The target is Protein RnfH from Haemophilus influenzae.

Target sequence (residues cited without a prefix): MNQINIEIAYAFPERYYLKSFQVDEGITVQTAITQSGILSQFPEIDLSTNKIGIFSRPIKLTDVLKEGDRIEIYRPLLADPKEIRRKRAAEQAAAKDKEKGA

Starting antibody Fv (heavy chain H:, light chain L:, each numbered sequentially): VH: QVQLQQSGPRLVRPSQTLSLTCAISGDSLDANYAFSSWIRQSPSRGLEWLGRTGPGNPGFDDYAVSVKSRITVNPDTSRNQFTLQLNSVTPEDTALYYCARWEFGDDDSGSAFAYWGQGTLVTVSS VL: QSALTQPASVSGSPGQSITISCTGTSSDTRRNYVVSWYQQHPDKAPKVLLYEDSKRPSGVSSRFSGSKSGNTASLTISGLQAEDQADYHCSSAARIGKLVFGGGTKLTVL

All structures, and all verdicts on whether binding rises, falls or holds, are computed rather than measured.

Does L:I96R impair binding? In CDR-L3, L:I96 rests against G68.

Prediction: No, it improves binding, and this variant becomes the incumbent. The arginine forms a salt bridge with E7, so charge pairing probably helps.

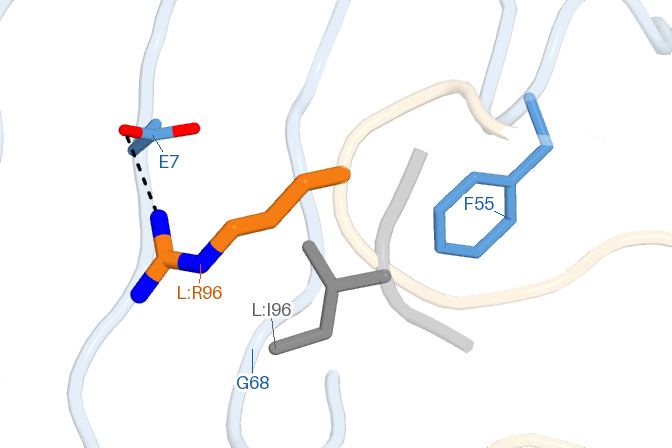
L:I96R is shown near E7, F55 and G68, with the old side chain gray, the new one orange and target residues blue. Dashes in these pictures mark polar contacts in a single prediction; the discussion ignores those that don't recur across predictions.

Does H:N32D/H:F35A/H:F104R compromise binding relative to the incumbent? In CDR-H1, H:N32 grazes P81 and R85, and H:F35 contacts S56 and Y74. In CDR-H3, H:F104 spans K51, G53, S56 to P58, and Y74.

Prediction: No, it roughly matches the incumbent, which stays. In a shifted pose, H:D32 pairs with R75 and H:R104 hydrogen-bonds to the R75 backbone, perhaps offsetting lost aromatic packing.

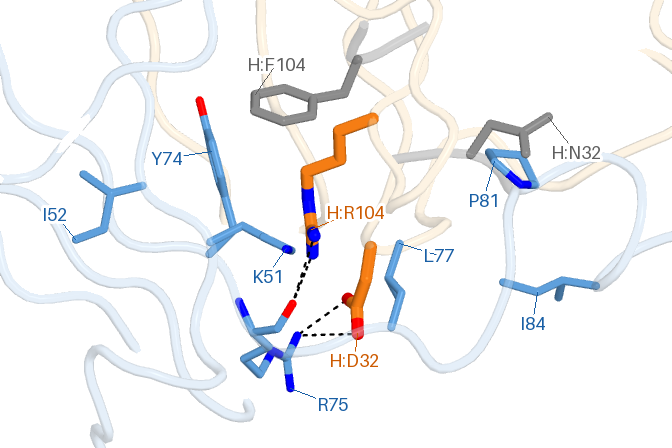
H:F104R and H:N32D are shown with K51, Y74, R75 and L77.

Does H:F35W/H:N57G/L:N32R reduce affinity? H:F35 contacts S56 and Y74, H:N57 in CDR-H2 makes a backbone hydrogen bond to R75, and L:N32 in CDR-L1 brushes K66.

Prediction: No, affinity seems to increase, and all three mutations are kept. The pose moves, with H:W35 retaining both partners and H:G57 letting go. L:R32 lies against I54 and K66, bonds to the V64 backbone and pairs with D69. That network could explain the gain, though no mutation is isolated.

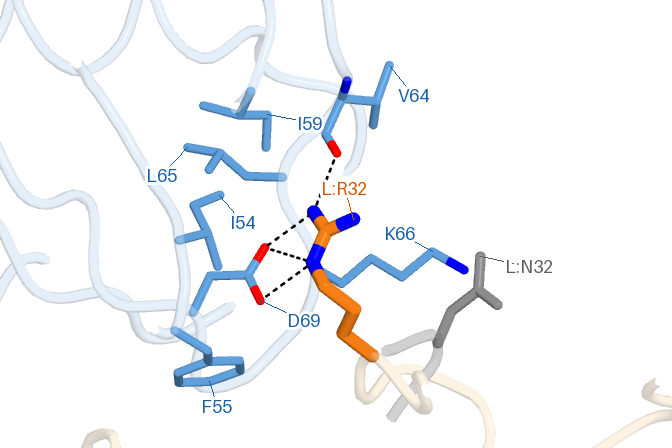
L:N32R is shown with I54, V64, K66 and D69.

Is H:W35A an upgrade over the incumbent? The tryptophan sits against S56 and Y74.

Prediction: No, it is probably a downgrade. Alanine makes no lasting contact, and H:F104 loses K51. A large ring seems useful here, although alanine was tolerated earlier alongside other mutations.

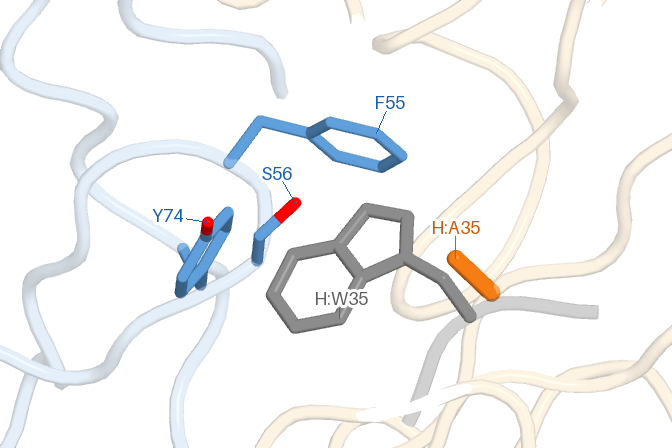
H:W35A is shown with F55, S56 and Y74.

Does H:N32D/H:G56Y/H:E103V/L:R96F tend to improve or spoil binding? H:N32 skims L77 and R85, H:G56 in CDR-H2 skims A11 and F12, and H:E103 in CDR-H3 has no stable partner. L:R96 bonds to E7 and R70.

Prediction: It spoils binding badly. The new side chains all find partners, but the pose shifts, the E7 salt bridge disappears, and H:W35 leaves S56 and Y74. These losses may outweigh the additions.

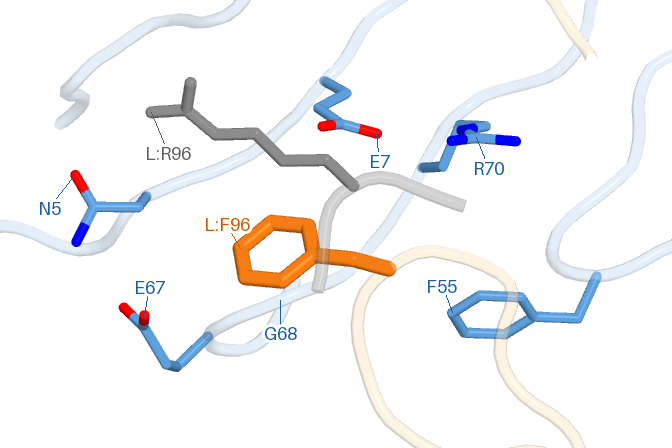
L:R96F is shown with N5, E7, G68 and R70.

Does H:S111Y impair binding? This CDR-H3 serine lies against R57.

Prediction: Yes, binding is impaired. Tyrosine meets P58 instead, while H:F104 loses G53 and S56, and L:V34 loses R57. The bulky ring likely crowds its neighbours off this target loop.

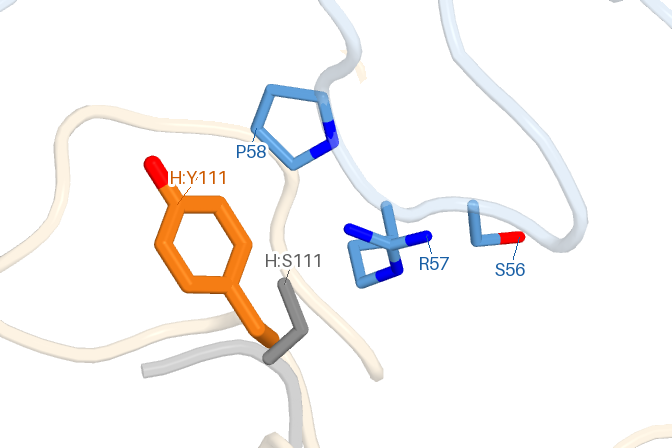
H:S111Y is shown with S56, R57 and P58.

Does H:S36W/H:G56Y/L:V34G compromise binding? H:S36 in CDR-H1 has no lasting contact, H:G56 grazes A11 and F12, and L:V34 in CDR-L1 rests on R57.

Prediction: Yes, severely. H:Y56 reaches Y74 and L77 in an altered pose, but L:G34 scarcely meets R57, and H:R52 and H:W102 lose S56. Removing the valine may leave that loop unsupported.

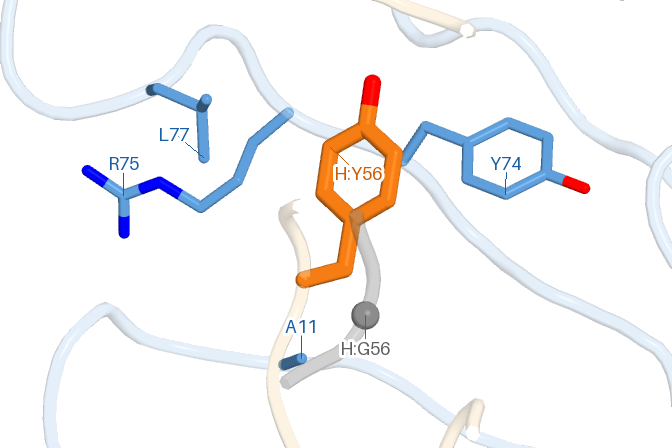
H:G56Y is shown with A11, Y74, R75 and L77.

Does L:V34Y reduce affinity? Here the valine against R57 is the only residue changed.

Prediction: Yes, affinity seems to fall sharply. Tyrosine only brushes P58, the binder repositions, and H:F104 loses K51, G53 and S56. The site apparently lacks room for a ring.

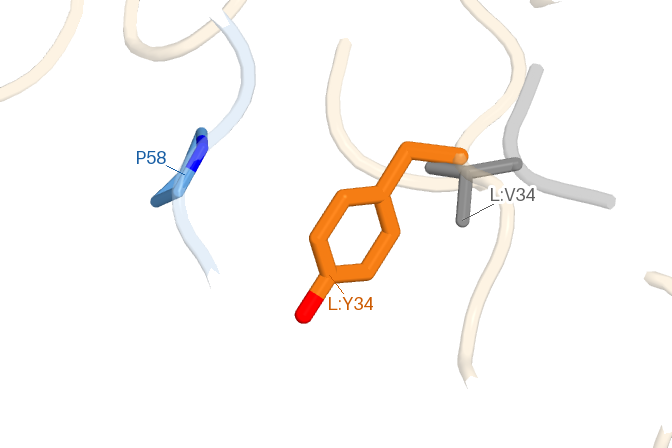
L:V34Y is shown with P58.

Is H:F60I an upgrade? In CDR-H2, H:F60 covers the strand residues A9, A11 and E72, along with Y74.

Prediction: No, it is a sideways move, and the incumbent stays. Isoleucine settles on Y16, L18 and R70 as the pose changes, apparently trading one patch for a comparable one.

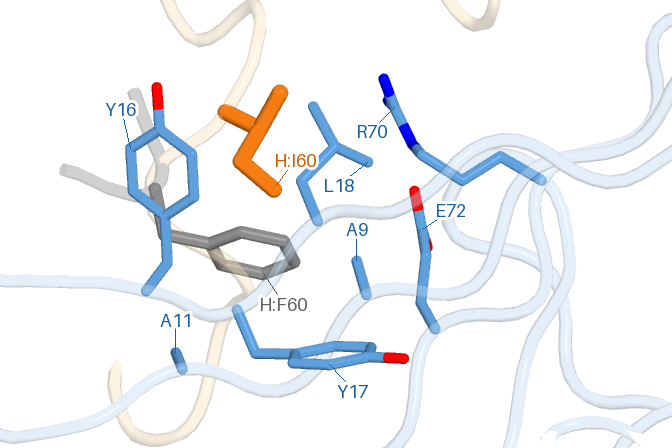
H:F60I is shown with A9, A11, Y16, L18 and R70.

Does H:F60W tend to improve or spoil binding? It enlarges the ring lying over A9, A11, E72 and Y74.

Prediction: It probably spoils it. Tryptophan adds Y10, but the pose shifts, separating H:W35 from Y74 and H:S111 from R57. The local gain may cost a better fit elsewhere.

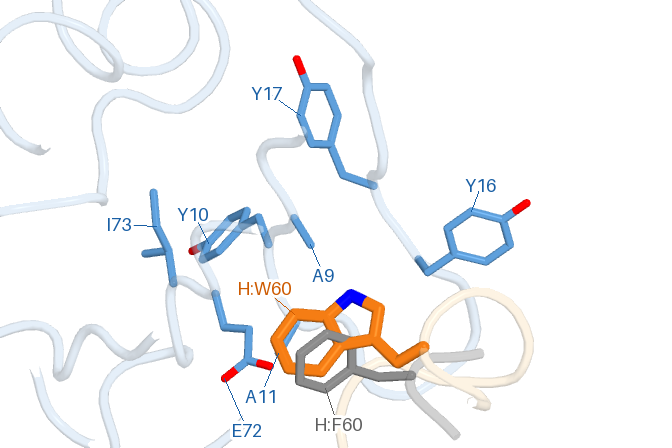
H:F60W is shown with A9, Y10, A11 and E72.

Does H:N32D/H:S36W/H:G54F/H:G56Y impair binding? H:N32 lightly touches L77 and R85, as H:G56 does A11 and F12. Neither H:S36 nor H:G54, in CDR-H2, has a steady partner.

Prediction: No, it improves binding, and this variant becomes the incumbent. H:F54 packs against Y74, while H:Y56 lies along P76, L77 and L78 and hydrogen-bonds to R75 and L78. H:D32 only grazes L77, and H:W36 makes no stable contact. Aromatic cover of this largely hydrophobic loop plausibly helps, but H:G56Y also appeared in two much poorer variants, so context seems to matter.

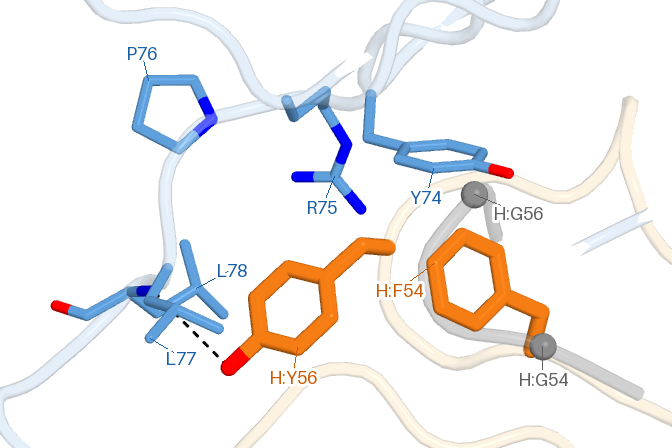
H:G56Y and H:G54F are shown with Y74 through L78.

Does H:D27E/H:F54W/H:W102S/L:R30H compromise binding? H:D27 in CDR-H1 pairs with R85, H:F54 contacts Y74, and H:W102 in CDR-H3 holds S56 and R57. L:R30 in CDR-L1 bonds to the Q3 and E67 backbones.

Prediction: Yes, greatly. In a changed pose, H:W54 meets A11 and Y74 and L:H30 finds K66, but H:E27 and H:S102 disengage. Losing the tryptophan's grip on S56 and R57 is one possible cause among several.

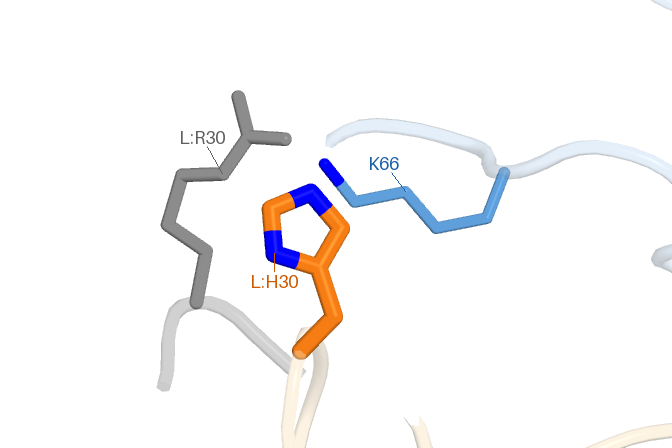
L:R30H is shown with K66.

Does H:R52Y/H:P58I/H:F104W/L:R96M reduce affinity? In CDR-H2, H:R52 hydrogen-bonds to S56 near the like-charged R70, and H:P58 brushes F12. H:F104 spans the K51 to P58 loop and Y74, and the L:R96 backbone bonds to R70.

Prediction: Yes, affinity seems to decrease. H:W104 adds I52 and H:I58 reaches A9 and Y10, but H:F60 loses A9 and A11. H:Y52 and L:M96 also lack their predecessors' hydrogen bonds, which may contribute.

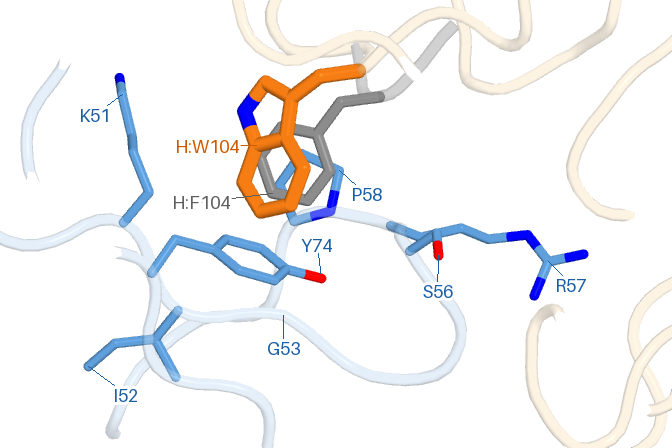
H:F104W is shown with K51, I52, S56, R57 and Y74.

Is H:W35A/H:F54L/H:G57Y/L:V34H an upgrade? H:W35 contacts S56 and Y74, H:F54 contacts Y74, H:G57 skims A11 and R75, and L:V34 rests on R57.

Prediction: No, it is a large downgrade. No reliable binding arrangement emerges, so contacts cannot explain the result, though it agrees with the single mutations at H:W35 and L:V34.

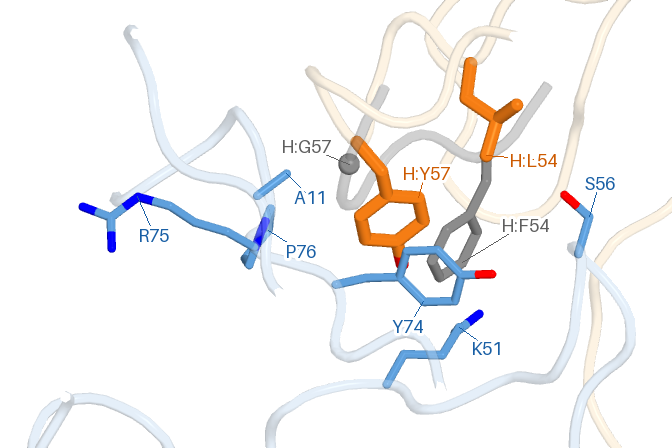
H:G57Y and H:F54L are shown with A11, S56, Y74 and R75.

Does H:D27N/H:A31N/H:Y56E/L:R30K tend to improve or spoil binding? H:D27 pairs with R85, and H:A31 in CDR-H1 meets the helix residues P81 and I84. H:Y56 lines R75 to L78, and L:R30 bonds to Q3 and E67.

Prediction: It seems to do neither, so the incumbent stays. H:E56 forms a salt bridge with R75 and H:N31 bonds to the L78 backbone, perhaps balancing the fainter contacts of H:N27 and L:K30.

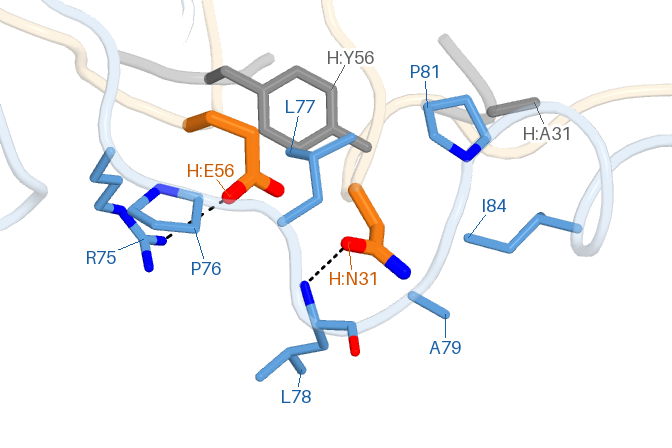
H:Y56E and H:A31N are shown with R75, L77, L78 and I84.

The best design overall carries H:N32D/H:F35W/H:S36W/H:G54F/H:G56Y/H:N57G/L:N32R/L:I96R. It is predicted to bind far better than the starting antibody, with a confidently modelled interface.

Its sequence: VH: QVQLQQSGPRLVRPSQTLSLTCAISGDSLDADYAWWSWIRQSPSRGLEWLGRTFPYGPGFDDYAVSVKSRITVNPDTSRNQFTLQLNSVTPEDTALYYCARWEFGDDDSGSAFAYWGQGTLVTVSS VL: QSALTQPASVSGSPGQSITISCTGTSSDTRRRYVVSWYQQHPDKAPKVLLYEDSKRPSGVSSRFSGSKSGNTASLTISGLQAEDQADYHCSSAARRGKLVFGGGTKLTVL

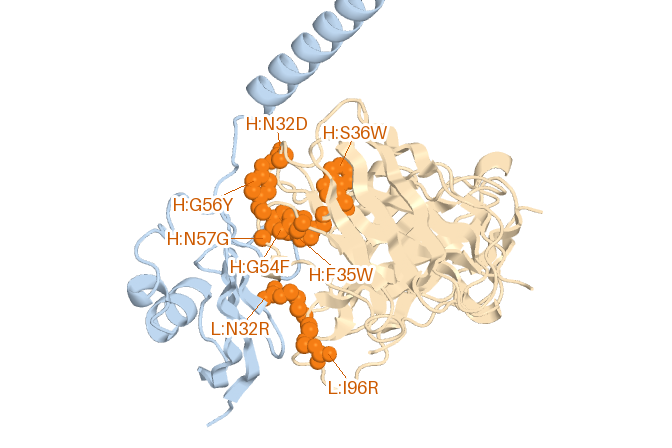
The whole final complex is shown with the target pale blue, the binder pale orange and the changed side chains as orange spheres.

The predictions favor aromatic side chains around Y74 and the K51 to P58 loop, supplied by H:Y33, H:W35, H:F54, H:F60, H:W102 and H:F104. Not every ring appears essential, since isoleucine does about as well at H:60. Beside R57 they favor the compact L:V34 and H:S111. Tyrosine at H:56 suits the R75 to L78 stretch in some combinations, and glutamate is tolerated in another.

Around this core, the models favor complementary charges: L:R32 with D69, H:D27 with R85 and H:D30 with R88. Arginine at L:96 is the only gain isolated by a single mutation, although its E7 salt bridge is absent from the final model, where its backbone bonds to R70.

The predictions argue against large rings at L:34 or H:111 and, less firmly, against enlarging H:F60 or stripping down H:W35, H:W102 or L:V34. New contacts elsewhere seldom appear to repay a loosened hold on S56, R57 and Y74.